# Mutating a nanobody against ribosome-binding factor A

A glutamate stood at the centre of the site, on a helix of ribosome-binding factor A from Aeriscardovia sp. that mixed acidic and hydrophobic side chains. Every structure and outcome described here was computed, with effects on binding inferred from modelled complexes rather than measured.

Target sequence: MGKSEVKEGRIADFIQRTVATAIERDLKDRALRGVTVTEARVTPDLHMAYVYWICPGGGRQEAEEALERAKGKLRSRVARGCGLRTAPSLDFRYDELQDRAMRIEEKIDEALREDEKMEEESSEKRFAGEENPYRDA

Starting nanobody, numbered sequentially along the chain: QVQLVESGGGLVQAGGSLRLSCTASGREFSKQYFAWFRQAPGKEREFLATVFWRGGITYYMDSVKGRFTISRDKGKNTVYLQMDSLKPEDTAVYYCTAYPHGKASNRYWGQGTQVTVSS

The two are predicted to dock like this:
Amino acid sequence: MGKSEVKEGRIADFIQRTVATAIERDLKDRALRGVTVTEARVTPDLHMAYVYWICPGGGRQEAEEALERAKGKLRSRVARGCGLRTAPSLDFRYDELQDRAMRIEEKIDEALREDEKMEEESSEKRFAGEENPYRDA
Amino acid sequence: QVQLVESGGGLVQAGGSLRLSCTASGREFSKQYFAWFRQAPGKEREFLATVFWRGGITYYMDSVKGRFTISRDKGKNTVYLQMDSLKPEDTAVYYCTAYPHGKASNRYWGQGTQVTVSS
Repeated sequence: MGKSEVKEGRIADFIQRTVATAIERDLKDRALRGVTVTEARVTPDLHMAYVYWICPGGGRQEAEEALERAKGKLRSRVARGCGLRTAPSLDFRYDELQDRAMRIEEKIDEALREDEKMEEESSEKRFAGEENPYRDA
Repeated sequence: QVQLVESGGGLVQAGGSLRLSCTASGREFSKQYFAWFRQAPGKEREFLATVFWRGGITYYMDSVKGRFTISRDKGKNTVYLQMDSLKPEDTAVYYCTAYPHGKASNRYWGQGTQVTVSS
């Protein structure tokens, strides 16, 4: 059973990379510009792949429609390199969990930007003291 | 670029406590949000709490607020999840994650640690 899970994982990783790369480099639909592919999963019979995505900058509805329009082209790209006689069908699902986590973390980003404004006002100079620009932490 | 190893899971009776640890390795820690997720059998993954590494700012989902505490120890490159007043409903695989500040990118995931709460 471990070998089946390894094969599924390799195919899922390949699908995730292939779809993400195509969206970034090959597809020119502006509605896809903000799409980040977060995960891909394949069914054990390898007939279906669920491709999870988020759209941090908004435009989720338009991106969803654009992914549907591009589904066949994306499947063809997957088919070329997945090593299967028949490539899995693609089912795009919005990643509600990671979207929720990301939105919470964005609220922390806003608090950090407020702190940077306060430091900037006191020094008059923009000094980014919140990170180490040269070294690992 | 960040690797995460969870530990501290196990079997505990309801009402008990556990502390999970997540040791991080790699680069650029200071710009990461470290978060705990969990997944119970037959259920979807659930986001629990997050901490920003540099500033230590935390956030908790209502389901665990007051019972769980997230923290980090910069000296040990470790994130903790202190879990108190455990209930059978807390039984799950718990995952440590890291998410880069300011990037729309994938979250890094640990392998998970099993927590089982018996009644």

In the starting model, that glutamate, target Glu105, formed a hydrogen bond with binder Thr50 and a salt bridge with binder Arg107. Binder Phe37 and Phe47 covered target Leu97, Ala101 and Ile104. Each step mutated the working design, the best nanobody so far, and was compared with it.

## Lysine in place of Arg27, valine in place of Thr50, glycine in place of Phe52

This step was predicted to impair binding severely and was discarded. In CDR1, Arg27 had paired with target Asp136; in CDR2, Thr50 had bonded to target Glu105 and Phe52 had rested against target Leu112. The variant could not be placed reliably, so loss of these contacts was only a plausible cause.

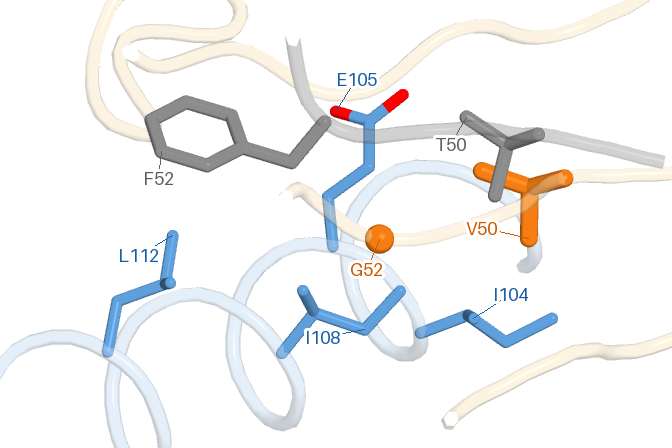
Valine in place of Thr50 and glycine in place of Phe52 (old side chains gray, new orange), near target Glu105 and Leu112 (blue). Throughout, dashed lines are the polar contacts of just the one model drawn; the text follows the consensus of the predictions, so the two can differ.

## Aspartate in place of Ser30, asparagine in place of Tyr33, alanine in place of Ile57, tyrosine in place of Asn106

Predicted affinity decreased, and the starting design stayed. Tyr33 (CDR1) had hydrogen-bonded to target Asp109, Ile57 (CDR2) had covered target Ile108 and Leu112, and Asn106 (CDR3) had met target Thr38. No dependable model showed what replaced these contacts.

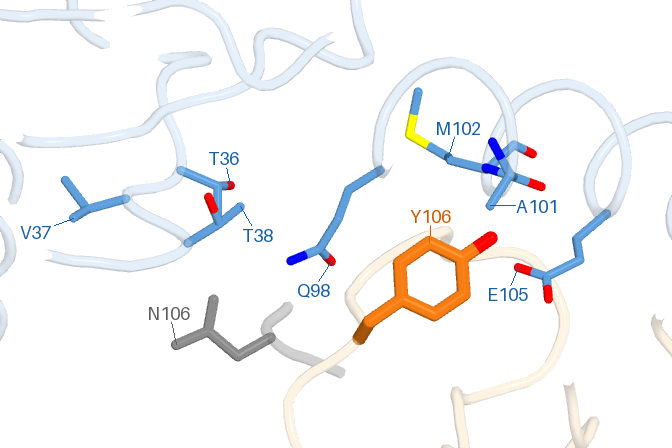
Tyrosine in place of Asn106, overlaid on the earlier pose near target Thr38.

## Tyrosine in place of Lys31, methionine in place of Ile57

The pair was predicted to be very damaging and was dropped. Lys31 in CDR1 had no consistent partner. Flexible methionine may have fitted target Ile108 and Leu112 less well than branched isoleucine, but the binding geometry was uncertain.

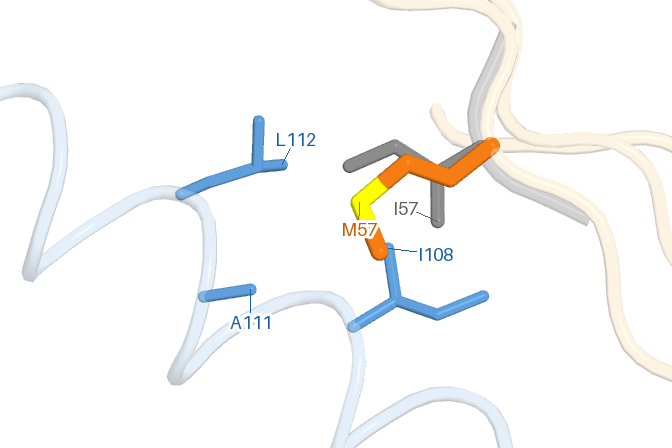
Methionine in place of Ile57, overlaid on the earlier pose near target Ile108 and Leu112.

## Lysine in place of Ala35, methionine in place of Ile57, arginine in place of Tyr99

These mutations were predicted to destabilize the complex and were not kept. Ala35 (CDR1) and Tyr99 (CDR3) had only grazed target Glu105. Without a reliable pose, the contacts did not explain the result.

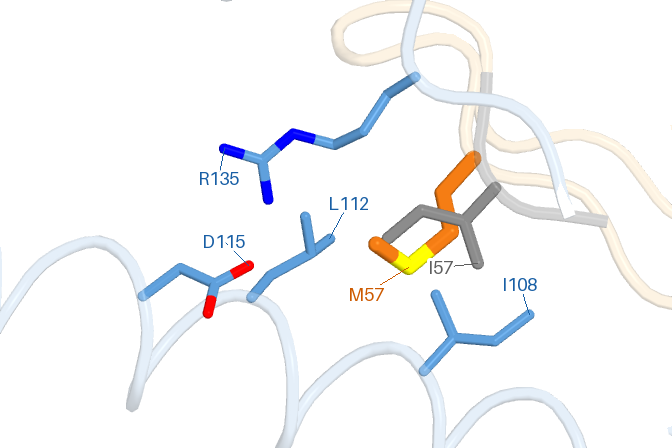
Methionine in place of Ile57, with target Ile108, Leu112 and Asp115.

## Arginine in place of Tyr33, methionine in place of Asn106

Predicted affinity decreased sharply, and neither mutation was retained. Tyr33 had combined hydrogen bonding with packing against target Glu105 and Ile108. Arginine perhaps could not reproduce that fit despite its complementary charge, although the uncertain structure left methionine's role open.

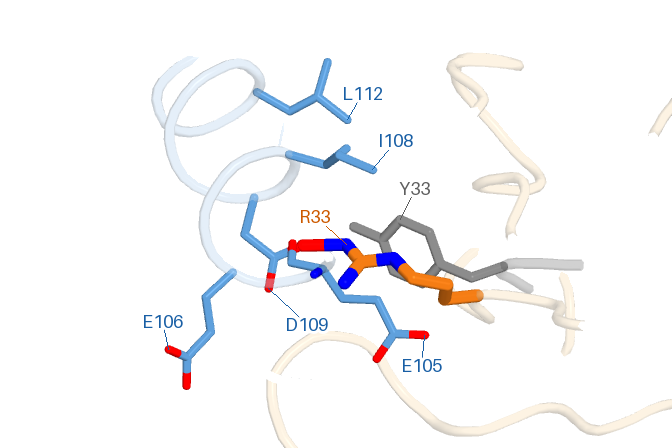
Arginine in place of Tyr33, near target Glu105 and Asp109.

## Valine in place of Phe52, arginine in place of Tyr99

This pair was predicted to improve binding greatly and entered the working design. Where tyrosine had merely brushed the helix, Arg99 lay against target Met102 and formed salt bridges with target Glu105 and Glu106. The smaller Val52 reached target Ile108 as well as Leu112. The nanobody shifted, losing Thr50's hydrogen bond but pairing its Arg54 with target Asp109. Better charge matching probably contributed, though neither mutation was tested alone, and Arg99 had already appeared in a rejected combination.

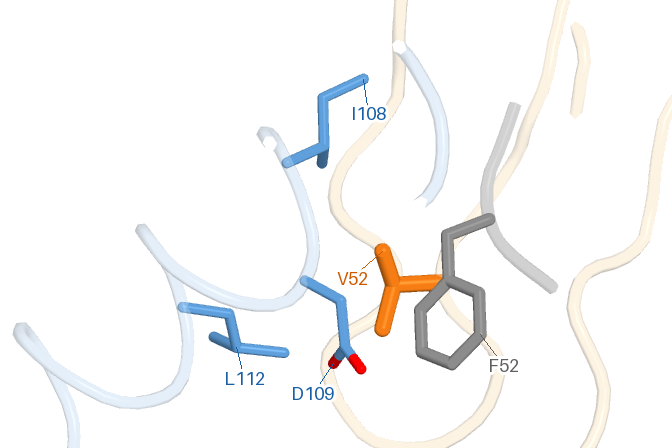
Valine in place of Phe52, beside target Ile108 and Leu112.

## Aspartate in place of Ser30, asparagine in place of Tyr33, alanine in place of Ile57, glycine in place of Ser105

The combination was predicted to be helpful and was carried forward. Asn33 still touched target Glu105 but gave up target Asp109, to which binder Trp53 now hydrogen-bonded; binder Thr50 also regained its bond. Ala57 made weaker contact than isoleucine, while Asp30 (CDR1) and Gly105 (CDR3) made little or none. Smaller side chains may have let CDR2 settle against the helix. Three of these mutations had been rejected earlier, suggesting that context mattered.

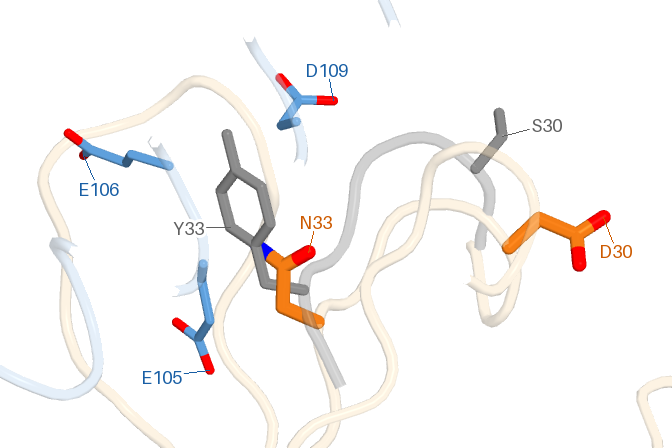
Asparagine in place of Tyr33 and aspartate in place of Ser30, with target Glu105 and Asp109.

## Arginine in place of Trp53, lysine in place of Asn106

This step was predicted to be harmful and was set aside. In CDR2, Arg53 formed a salt bridge with target Asp109, but neighbouring Arg54 lost its own. The new charge also approached target Arg113, probably adding repulsion. Binder Lys106 found no lasting partner.

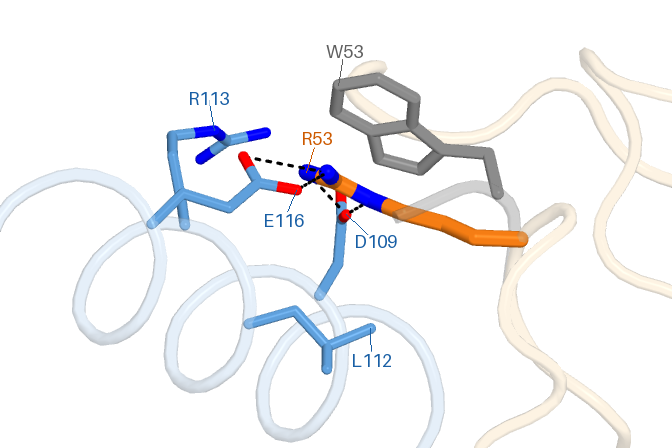
Arginine in place of Trp53, near target Asp109 and Arg113.

## Valine in place of Ala57, glycine in place of Arg99

Together these were predicted to destabilize the complex greatly, so the working design stood. Val57 restored packing against target Ile108 and Leu112, but Gly99 lost target Met102 and the salt bridge to target Glu105, and the pose moved. Losing arginine apparently outweighed the added hydrophobic contact.

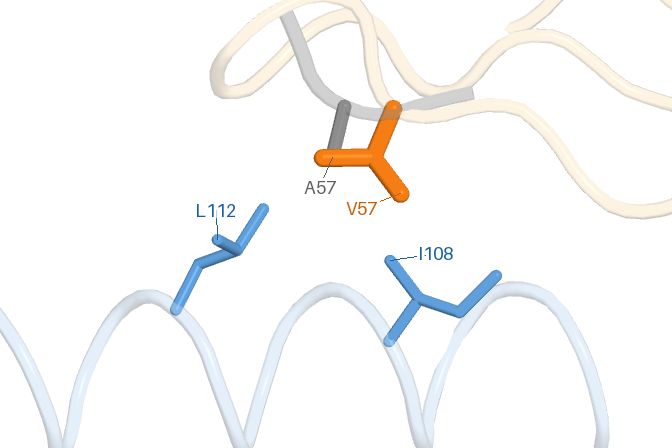
Valine in place of Ala57, beside target Ile108 and Leu112.

## Threonine in place of Glu28, leucine in place of Gln32, asparagine in place of Ala104

Predicted affinity increased, and all three were kept. Neither CDR1 position, 28 or 32, engaged the target, and Asn104 in CDR3 touched target Pro56 less than alanine had. The benefit seemed indirect: target Glu106 gained packing from binder Arg99 and a hydrogen bond from the backbone of binder Gly102, while binder Arg45 no longer lay near the like charge of target Arg41.

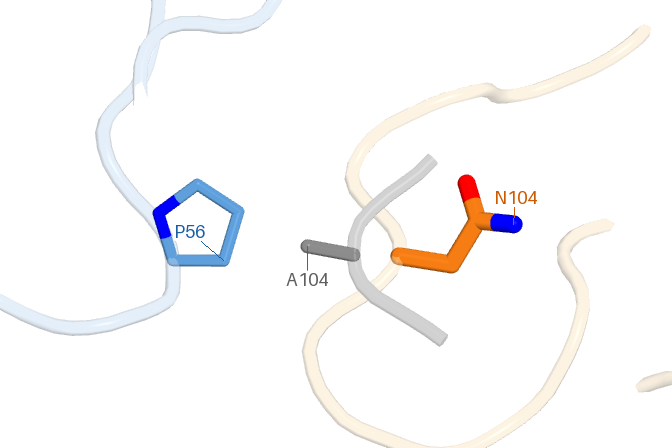
Asparagine in place of Ala104, near target Pro56.

## Leucine in place of Val52, tyrosines in place of His101, Asn104 and Asn106

This set was predicted to impair binding strongly and was rejected. The CDR3 tyrosines added contacts, including hydrogen bonds to target Glu105 and Asp109. However, Leu52 lost valine's contact with target Asp109, binder Trp53 lost its bond there, and binder Phe37 left target Ala101. The extra bulk may have disturbed the existing fit.

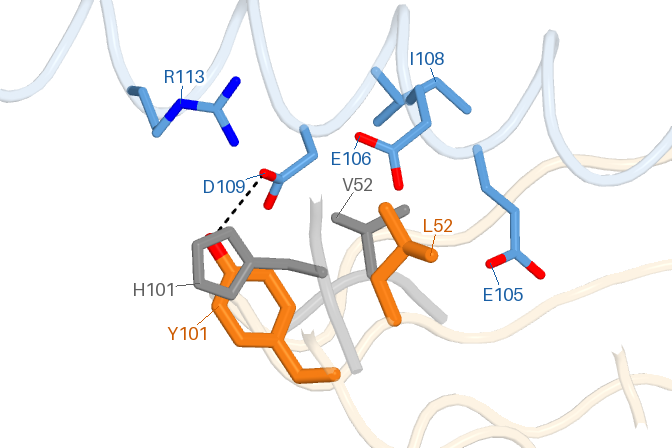
Leucine in place of Val52 and tyrosine in place of His101, near target Ile108 and Asp109.

## Serine in place of Arg99, glycine in place of Asn106

Predicted affinity decreased, and the pair was dropped. Short, neutral Ser99 lost the salt bridges to target Glu105 and Glu106, the likelier cause, since binder position 106 only skimmed target Thr36 before and after.

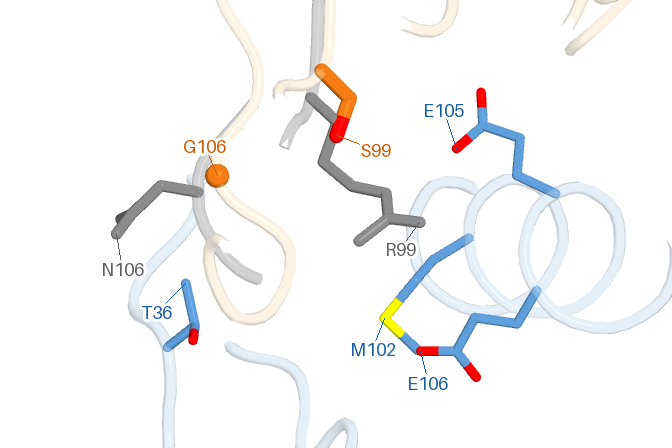
Serine in place of Arg99 and glycine in place of Asn106, with target Thr36, Glu105 and Glu106.

## Tyrosine in place of Arg54, alanine in place of Gly105

These mutations were predicted to be very harmful and were not adopted. Arg54 in CDR2 had bridged target Asp109 and Glu116. Tyrosine kept much of the packing and hydrogen-bonded to the latter, but formed neither salt bridge, suggesting that charge mattered. Ala105 also lost several of glycine's light contacts.

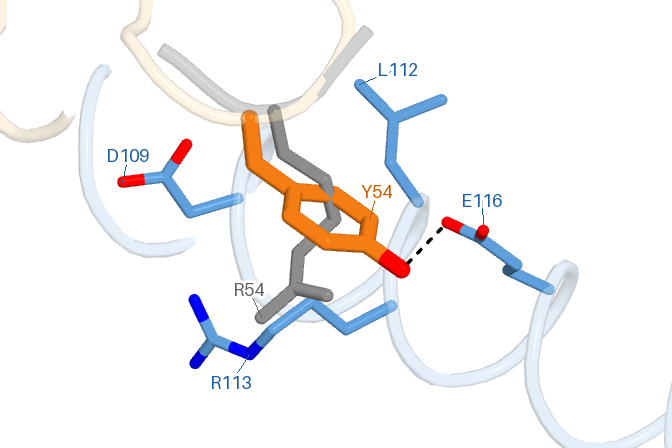
Tyrosine in place of Arg54, near target Asp109 and Glu116.

## Tyrosine in place of Trp53, histidine in place of Arg54, alanine in place of Gly105

A large decrease in predicted affinity ruled this step out. Tyr53 scarcely reached target Asp109, and the shorter, mostly neutral His54 bonded to target Glu116 without a salt bridge. CDR2 thus loosened its hold on the aspartate, although Ala105 might also have contributed to the decline.

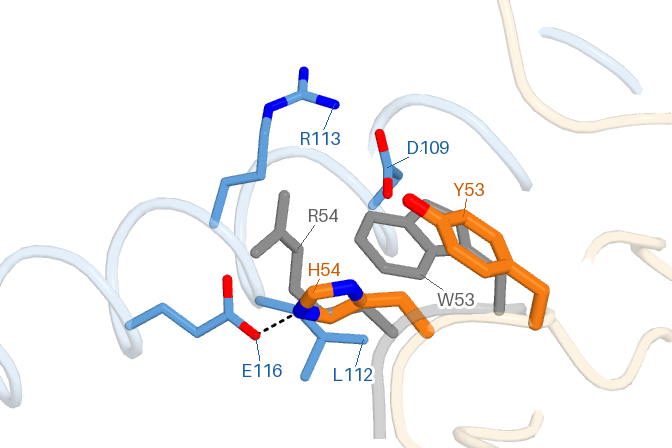
Histidine in place of Arg54 and tyrosine in place of Trp53, near target Asp109 and Glu116.

## Glycine in place of Lys103, valine in place of Asn104

This CDR3 pair was predicted to be damaging and was discarded. Faint contacts around target Pro56 disappeared, as did the hydrogen bonds from binder Thr50 and Gly102, perhaps because the loop changed shape.

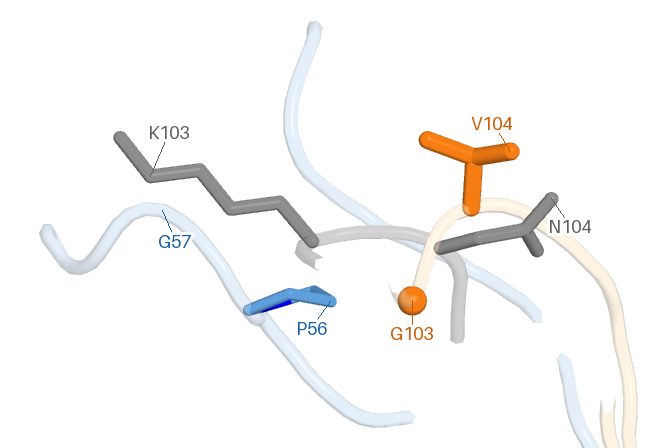
Valine in place of Asn104 and glycine in place of Lys103, near target Pro56 and Gly57.

## Tyrosines in place of Arg54 and Arg99, arginine in place of Gly105

The step was predicted to destabilize the complex severely and was not kept. It removed arginines that had paired with target Glu105, Glu106, Asp109 and Glu116, a likely explanation, though no trustworthy pose emerged.

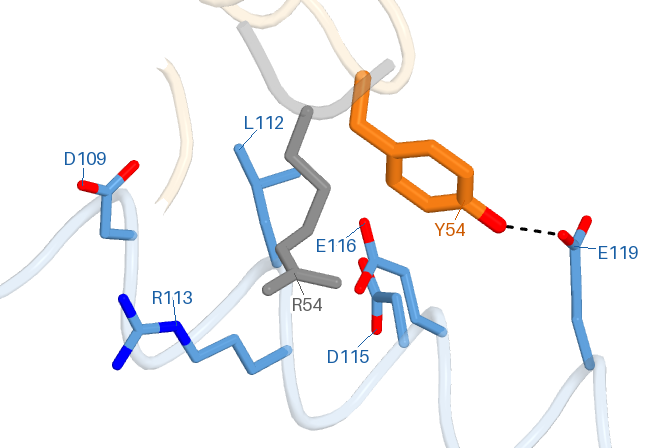
Tyrosine in place of Arg54, with target Asp109, Leu112 and Glu116.

## Phenylalanine in place of Arg54, proline in place of Ala57, histidine in place of Arg107

Predicted affinity decreased steeply, leaving the working design unchanged. Salt-bridging arginines were removed from both CDR2 and CDR3, and proline may have strained the backbone. The model was too uncertain to separate these effects.

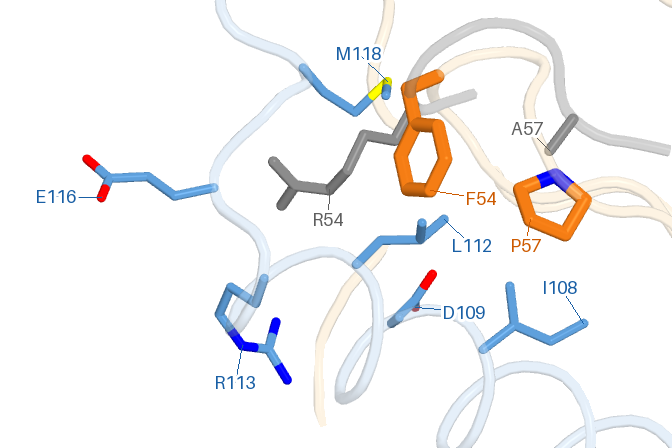
Phenylalanine in place of Arg54 and proline in place of Ala57, near target Ile108, Asp109 and Glu116.

## The final design and the target's preferences

The best design was the one completed by Thr28, Leu32 and Asn104. It also carried Asp30, Asn33, Val52, Ala57, Arg99 and Gly105, and its predicted binding was far better than at the start, with a confidently modelled interface.

Final sequence: QVQLVESGGGLVQAGGSLRLSCTASGRTFDKLNFAWFRQAPGKEREFLATVVWRGGATYYMDSVKGRFTISRDKGKNTVYLQMDSLKPEDTAVYYCTARPHGKNGNRYWGQGTQVTVSS

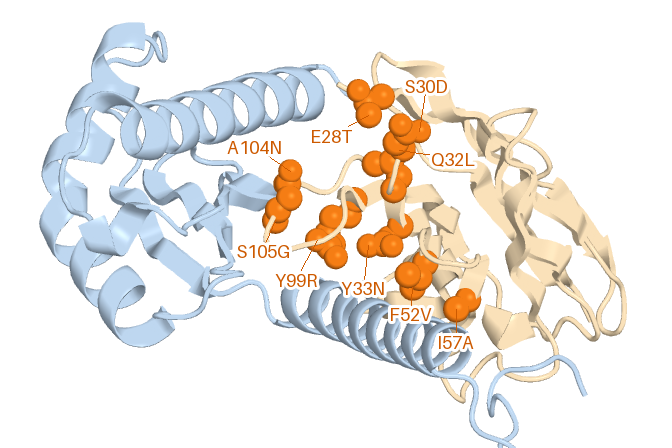
The final complex, with the target pale blue, the binder pale orange and the mutated side chains as orange spheres.

The predictions favored long, positive side chains facing the helix's acids: binder Arg99 at target Glu105 and Glu106, binder Arg107 at target Glu105, and binder Arg54 at target Asp109 and Glu116. Binder Thr50, Trp53 and the Gly102 backbone supplied neutral hydrogen bonds. The binder's aromatic Phe37, Phe47 and Tyr59, with compact Val52, covered the hydrophobic stripe of target Leu97, Ala101, Ile104 and Ile108.

The predictions disfavored combinations that removed binder Arg54 or Arg99, brought another positive charge near target Arg113, or crowded CDR3 with tyrosines. Because mutations always came in groups, each preference remained an inference.